Client: My target is a transcription termination factor from Phytoplasma, possibly just one domain of it.

Target sequence: MKKIRNSIIIDLYQYDFYQNNIHNNDNININILKHIIKNIDLIDLIIKKNLYNYEINRLNKVDKAIIRLATFELLNKKNSHKIIINEAIELTKKYSDLNNSKQYKFNNKILHLIFEDVEKNKYKINEL

Starting antibody Fv: VH: QVQLVQSGAEVKKPGASVKVSCKGSGYSFKDDIIHWVRQAPGQRLEWIGEIIPLFKITKYNQKFKGRVTLTVDISASTAYMELSSLRSEDTAVYYCARFSGRKGYPGTLSIWGQGTLVTVSS VL: DVVMTQSPLSLPVTPGEPASISCRSSQSLSEFFPNTYLNWYLQKPGQSPQLLIYGVSNRASGVPDRFSGSGSGTDFTLKISRVEAEDVGVYYCMQRSPSSFTFGQGTKVEIK

Where does the antibody sit?

Consultant: On a mostly helical patch comprising I10, Y13, F17, V62 and Y95, and on a loop carrying Y18. Target residues have no prefix, while H: and L: mark the antibody's heavy and light chains, each numbered sequentially. All structures and outcomes here come from comparing computed predictions, not from measurement.

Client: If we swap in H:E50Y/H:I52L, does the binder hold on any differently?

Consultant: Not really; predicted binding is about the same. Leucine meets Y13 and Q14 as isoleucine does, while H:Y50 trades a hydrogen bond to Y18 for glancing contact with Q14 and Y18. That bond may be dispensable. The starting antibody remains the working design.

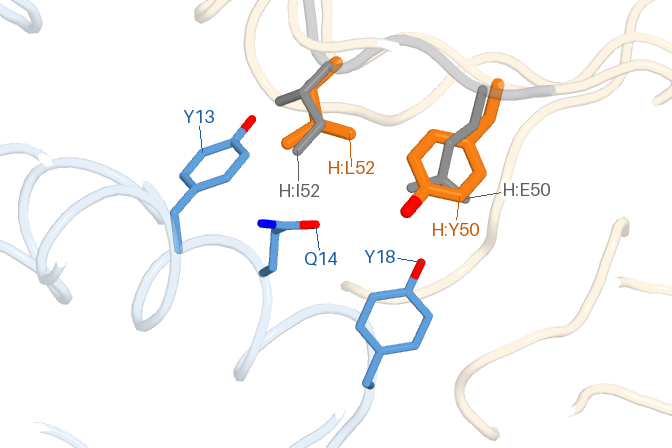
H:E50Y/H:I52L beside Y13, Q14 and Y18, with old side chains gray, new ones orange and target residues blue. Each close-up shows one of several predicted models, with close polar atoms joined by dashes; the text goes by what most predictions agree on, which may be fewer bonds.

Client: Pick the word for binding with H:D31I/L:R96M: stronger or weaker?

Consultant: Far weaker, in the prediction. Beforehand, H:D31 grazes Y13, F17, N60 and K61, and L:R96 rests against Y18. Afterward, the antibody cannot be placed reliably. Both substitutions replace charge with a hydrophobic side chain, and this trial cannot apportion the blame.

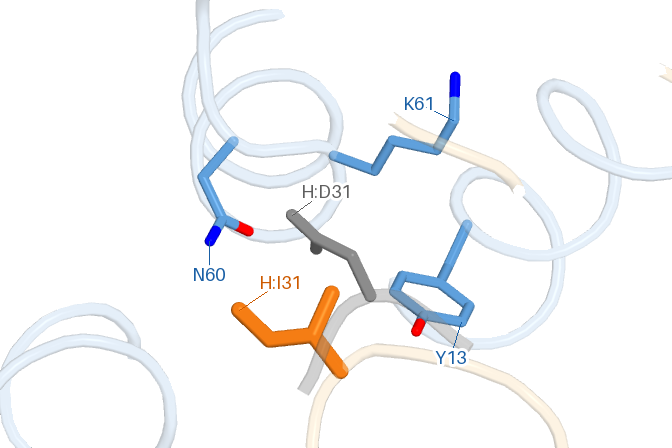
H:D31I with target residues Y13, N60 and K61.

Client: What is your verdict on H:D31M/H:F99L: a help, a hindrance, or neither?

Consultant: Neither, as modelled. H:M31 reaches N60 and V62 and makes a backbone hydrogen bond to Y13, while H:L99 keeps phenylalanine's contacts with F17 and Y18. The added contacts bring no evident gain, so the pair is set aside.

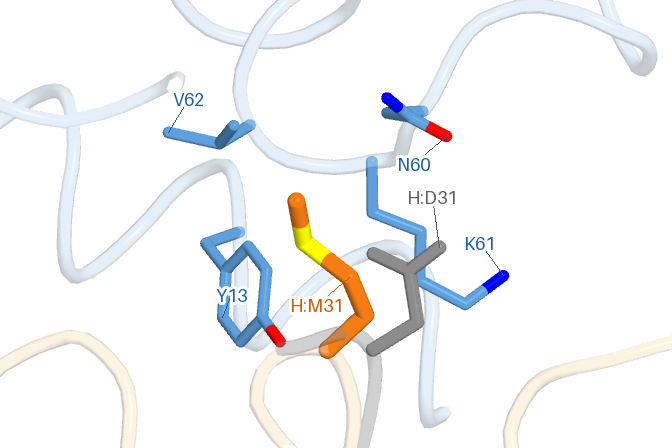
H:D31M with target residues Y13, N60, K61 and V62.

Client: Would H:L54M/H:F55W be a step backward?

Consultant: Yes, predicted binding worsens greatly. In heavy-chain CDR2, H:L54 lies against Y13 and V62, and H:F55 nestles among I10, Y13, V62 and Y95. The variant has no dependable bound structure. Perhaps this hydrophobic patch cannot accommodate longer or bulkier side chains.

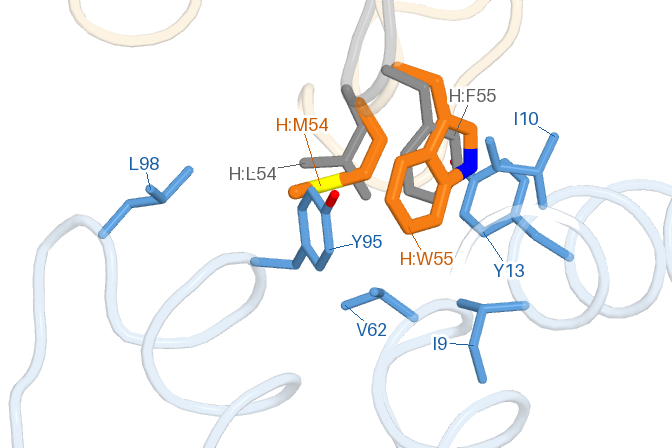
H:L54M/H:F55W amid target residues I9, I10, Y13, V62, Y95 and L98.

Client: What happens to affinity when H:I57T is introduced?

Consultant: Predicted affinity holds steady. Isoleucine leans on I10, whereas the smaller, more polar threonine only brushes it, and H:L54 gains contact with Y95. Close packing from H:57 seems unnecessary, but the working design stays as it is.

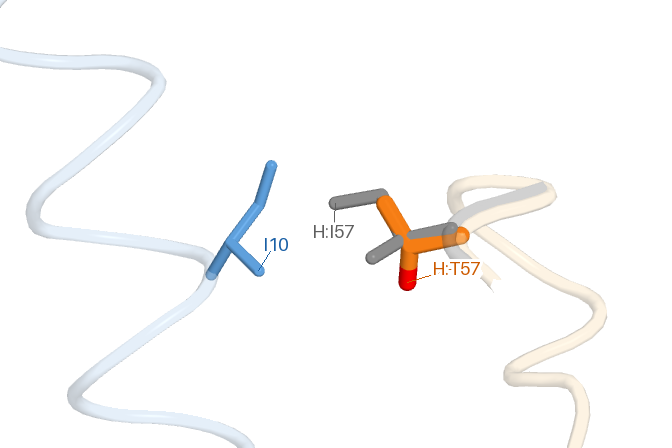
H:I57T next to target residue I10.

Client: Is the interaction likely to be reinforced by H:I33M?

Consultant: No, it is predicted to stay much the same. Either side chain covers F17 and Y18. Nearby, H:D32 gains a salt bridge with K61 and cedes its backbone hydrogen bond with Y13 to H:D31. L:F33 reaches Y18, while H:P106 leaves Q19. These shifts may cancel out, and the substitution is not kept.

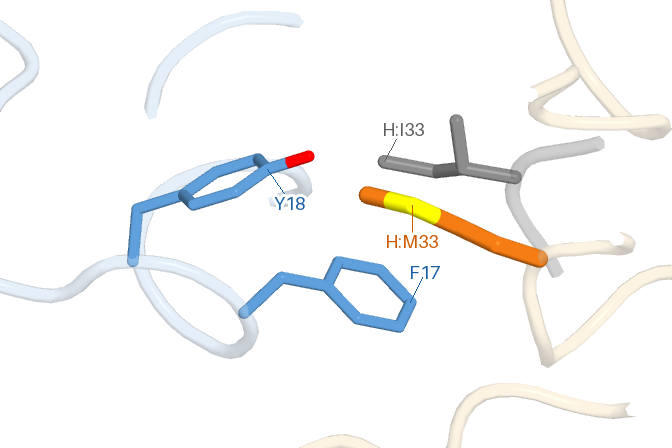
H:I33M beside target residues F17 and Y18.

Client: With H:F55Y swapped in, does the binder's hold change?

Consultant: Yes, it is predicted to slip badly. Phenylalanine's seat among I10, Y13, V62 and Y95 gives way to no trustworthy placement at all. Tyrosine adds only a hydroxyl, so I infer that this spot lacks either the room or a hydrogen-bonding partner for it.

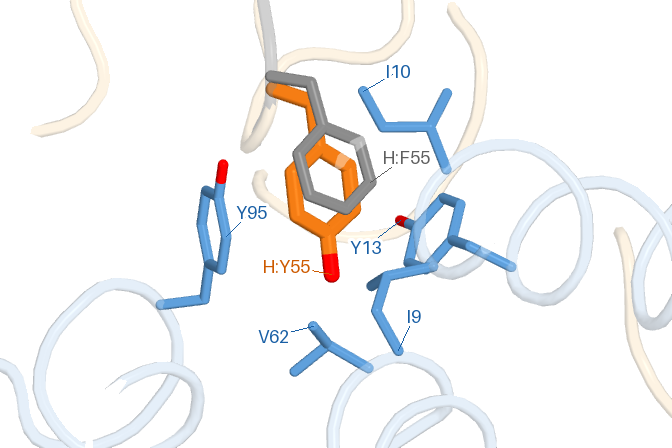
H:F55Y laid onto the earlier design's pose, with target residues I9, I10, Y13, V62 and Y95.

Client: Stronger or weaker with H:D31N/H:F99L?

Consultant: Stronger, by prediction, and this becomes the working design. Where aspartate only skims the surface, H:N31 settles against N60 and K61, hydrogen-bonding to N60 and the K61 backbone. H:L99 still meets F17 and Y18.

The earlier methionine variant also carries H:F99L, so asparagine accounts for the difference between them. Its amide can both donate and accept hydrogen bonds, which plausibly suits this polar edge better than aspartate or a hydrophobic group.

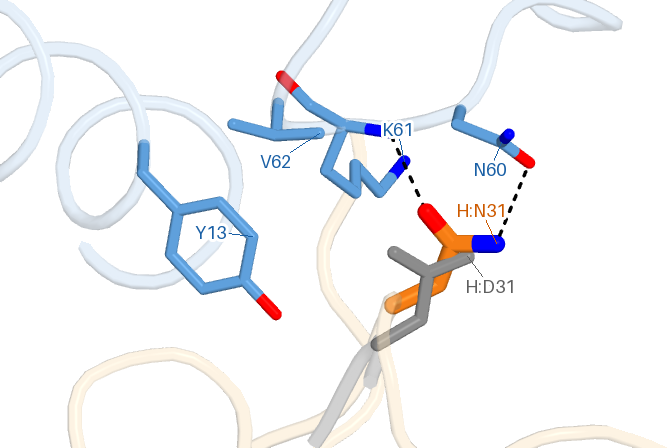
H:D31N with target residues Y13, N60, K61 and V62.

Client: Is H:L54I/L:E31S a help, a hindrance, or neither?

Consultant: A large predicted help, and both join the working design. H:L54 by now contacts only V62, whereas isoleucine engages Y13, V62 and Y95. Elsewhere, H:R102 gains Y15 and D16, and L:Y37 loses its hydrogen bond to the Y18 backbone. Neither residue at L:31 touches the target consistently, which points toward isoleucine, though this trial does not isolate it.

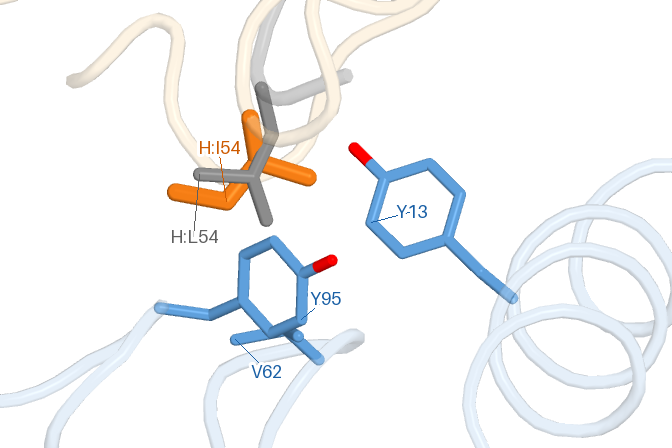
H:L54I against target residues Y13, V62 and Y95.

Client: Would H:I57V be a step backward for this binder?

Consultant: No, a predicted step forward, and it is carried into the working design. Valine is one carbon smaller and retains only faint contact with I10. Threonine loosens that same contact without benefit in the starting antibody, so the contacts do not explain this gain.

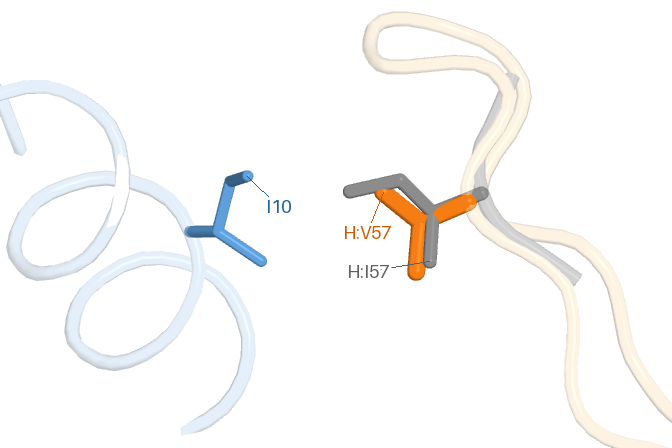
H:I57V next to target residue I10.

Client: What does H:K30G do to affinity?

Consultant: Computed affinity falls, so lysine stays. The backbone hydrogen bond to Y13 survives, but contact with N60 goes. H:R102 also withdraws from F17 and Y18 and approaches the like-charged R68, although L:Y37 regains its bond to the Y18 backbone. Glycine's flexibility may unsettle the neighboring loops.

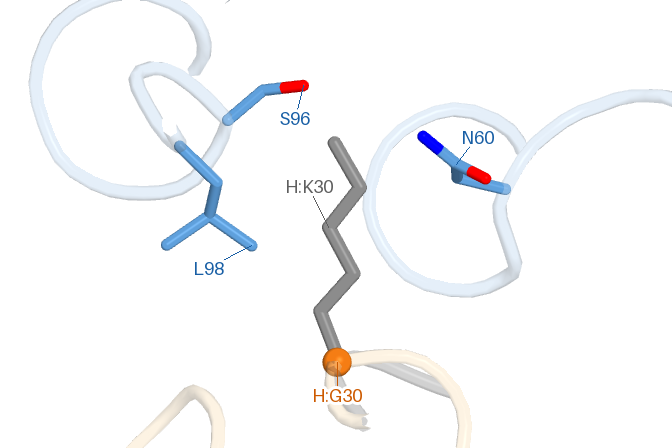
H:K30G with target residues N60, S96 and L98.

Client: Is H:I54L likely to reinforce the interaction?

Consultant: No, it is predicted to undermine it severely. Leucine keeps V62 and Y95 but misses Y13. H:I33 loses Y13 too, and H:R102 loses its hold on Y18. Because L:S31 remains, this reversal isolates the value of H:I54. The two side chains are isomers, so shape probably decides: isoleucine branches nearer the backbone and seems to fit Y13 better.

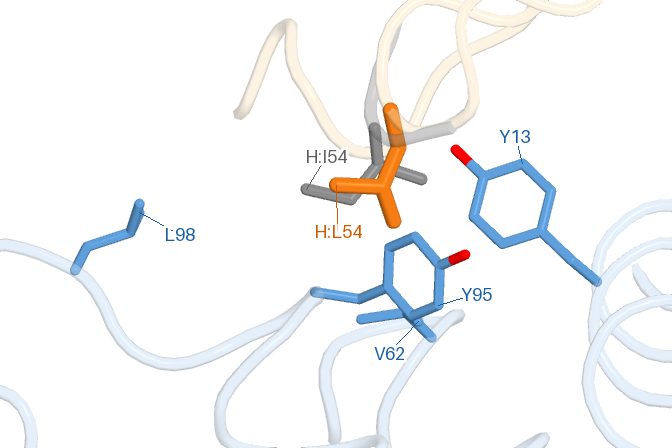
H:I54L with target residues Y13, V62, Y95 and L98.

Client: If we swap in H:S100Y, does the binder hold on differently?

Consultant: Yes, its modelled grip weakens. Serine lightly touches F17, while tyrosine finds no lasting partner. L:Y37 recovers its bond to the Y18 backbone, but H:R102 loses contact with D16 and F17, including its backbone hydrogen bond to D16. The large ring may distort heavy-chain CDR3, and serine stays.

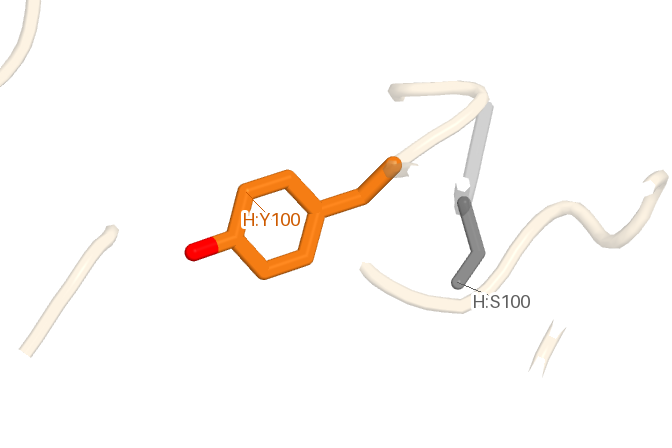
H:S100Y, with no target residue close enough to be drawn.

Client: Which word fits binding with H:S100L/H:R102W: stronger or weaker?

Consultant: Weaker, as computed, so neither is kept. Leucine, like serine, only grazes F17. H:R102 stretches along Y15 through Q19 and hydrogen-bonds to the Y18 backbone, whereas tryptophan retains just the D16 backbone bond and contact with D16 and Q19. Other hydrogen bonds around Y18 and Q19 rearrange. A rigid ring may follow this stretch less well than flexible arginine, but bulk at H:100 could also be responsible.

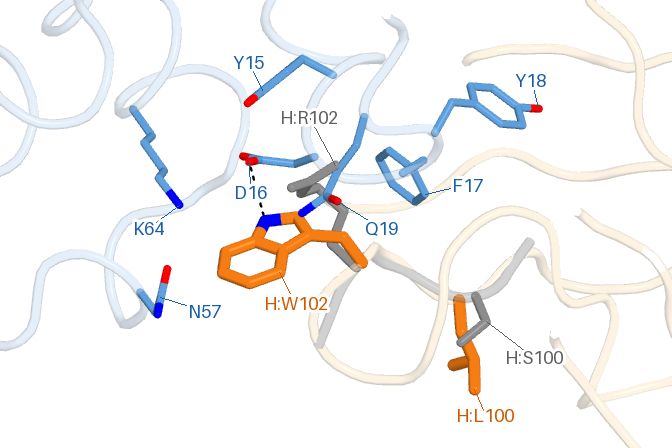
H:S100L/H:R102W with target residues including Y15, D16, F17, Y18 and Q19.

Client: Your verdict on L:R96I: help, hindrance, or neither?

Consultant: Neither, really, in the prediction. Arginine lies against Y18 and hydrogen-bonds to it and to the target's H23; isoleucine makes no persistent contact. H:N31 packs less against N60 and H:R102 lets go of D16, but new hydrogen bonds, from the H:G101 backbone to K61 and from L:Y37 to the Y18 backbone, may compensate. The working design keeps arginine.

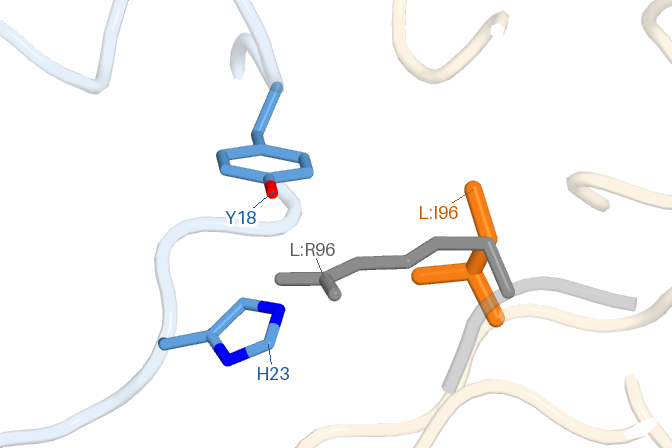
L:R96I beside target residues Y18 and H23.

Client: Which design comes out best overall?

Consultant: The one carrying H:D31N/H:L54I/H:I57V/H:F99L/L:E31S. It is predicted to bind far better than the starting antibody, and its interface is modelled with confidence.

Its sequence: VH: QVQLVQSGAEVKKPGASVKVSCKGSGYSFKNDIIHWVRQAPGQRLEWIGEIIPIFKVTKYNQKFKGRVTLTVDISASTAYMELSSLRSEDTAVYYCARLSGRKGYPGTLSIWGQGTLVTVSS VL: DVVMTQSPLSLPVTPGEPASISCRSSQSLSSFFPNTYLNWYLQKPGQSPQLLIYGVSNRASGVPDRFSGSGSGTDFTLKISRVEAEDVGVYYCMQRSPSSFTFGQGTKVEIK

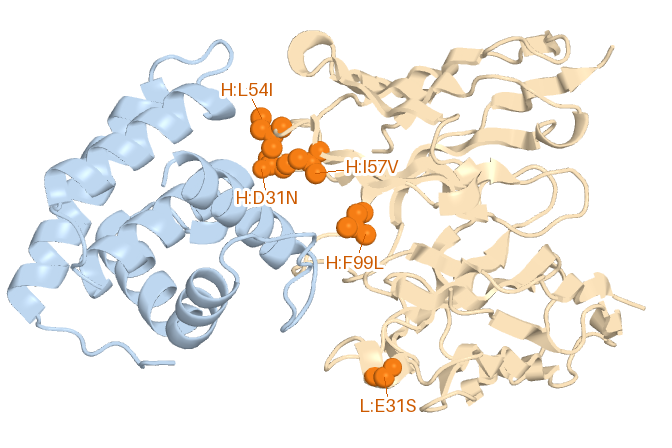
The whole final complex, with the target pale blue, the binder pale orange and side chains that differ from the start as orange spheres.

Client: So what does this target want from a binder?

Consultant: Above all, the predictions favor closely fitted hydrophobic side chains against Y13, V62 and Y95: isoleucine at H:54 and phenylalanine at H:55. At the polar edge around N60 and K61, they favor asparagine at H:31, with lysine retained at H:30. Along Y15 through Q19, they favor a small serine at H:100 together with the long arginine at H:102.

Valine is preferred at H:57, for unclear reasons. H:33 and L:96 tolerate the single substitutions tried, and leucine at H:99 preserves the contacts with F17 and Y18.

The predictions argue against a hydroxyl at H:55, leucine at H:54, enlarging that pair together, glycine at H:30 and bulk at H:100. Near Y13, even a seemingly conservative substitution can change predicted binding greatly.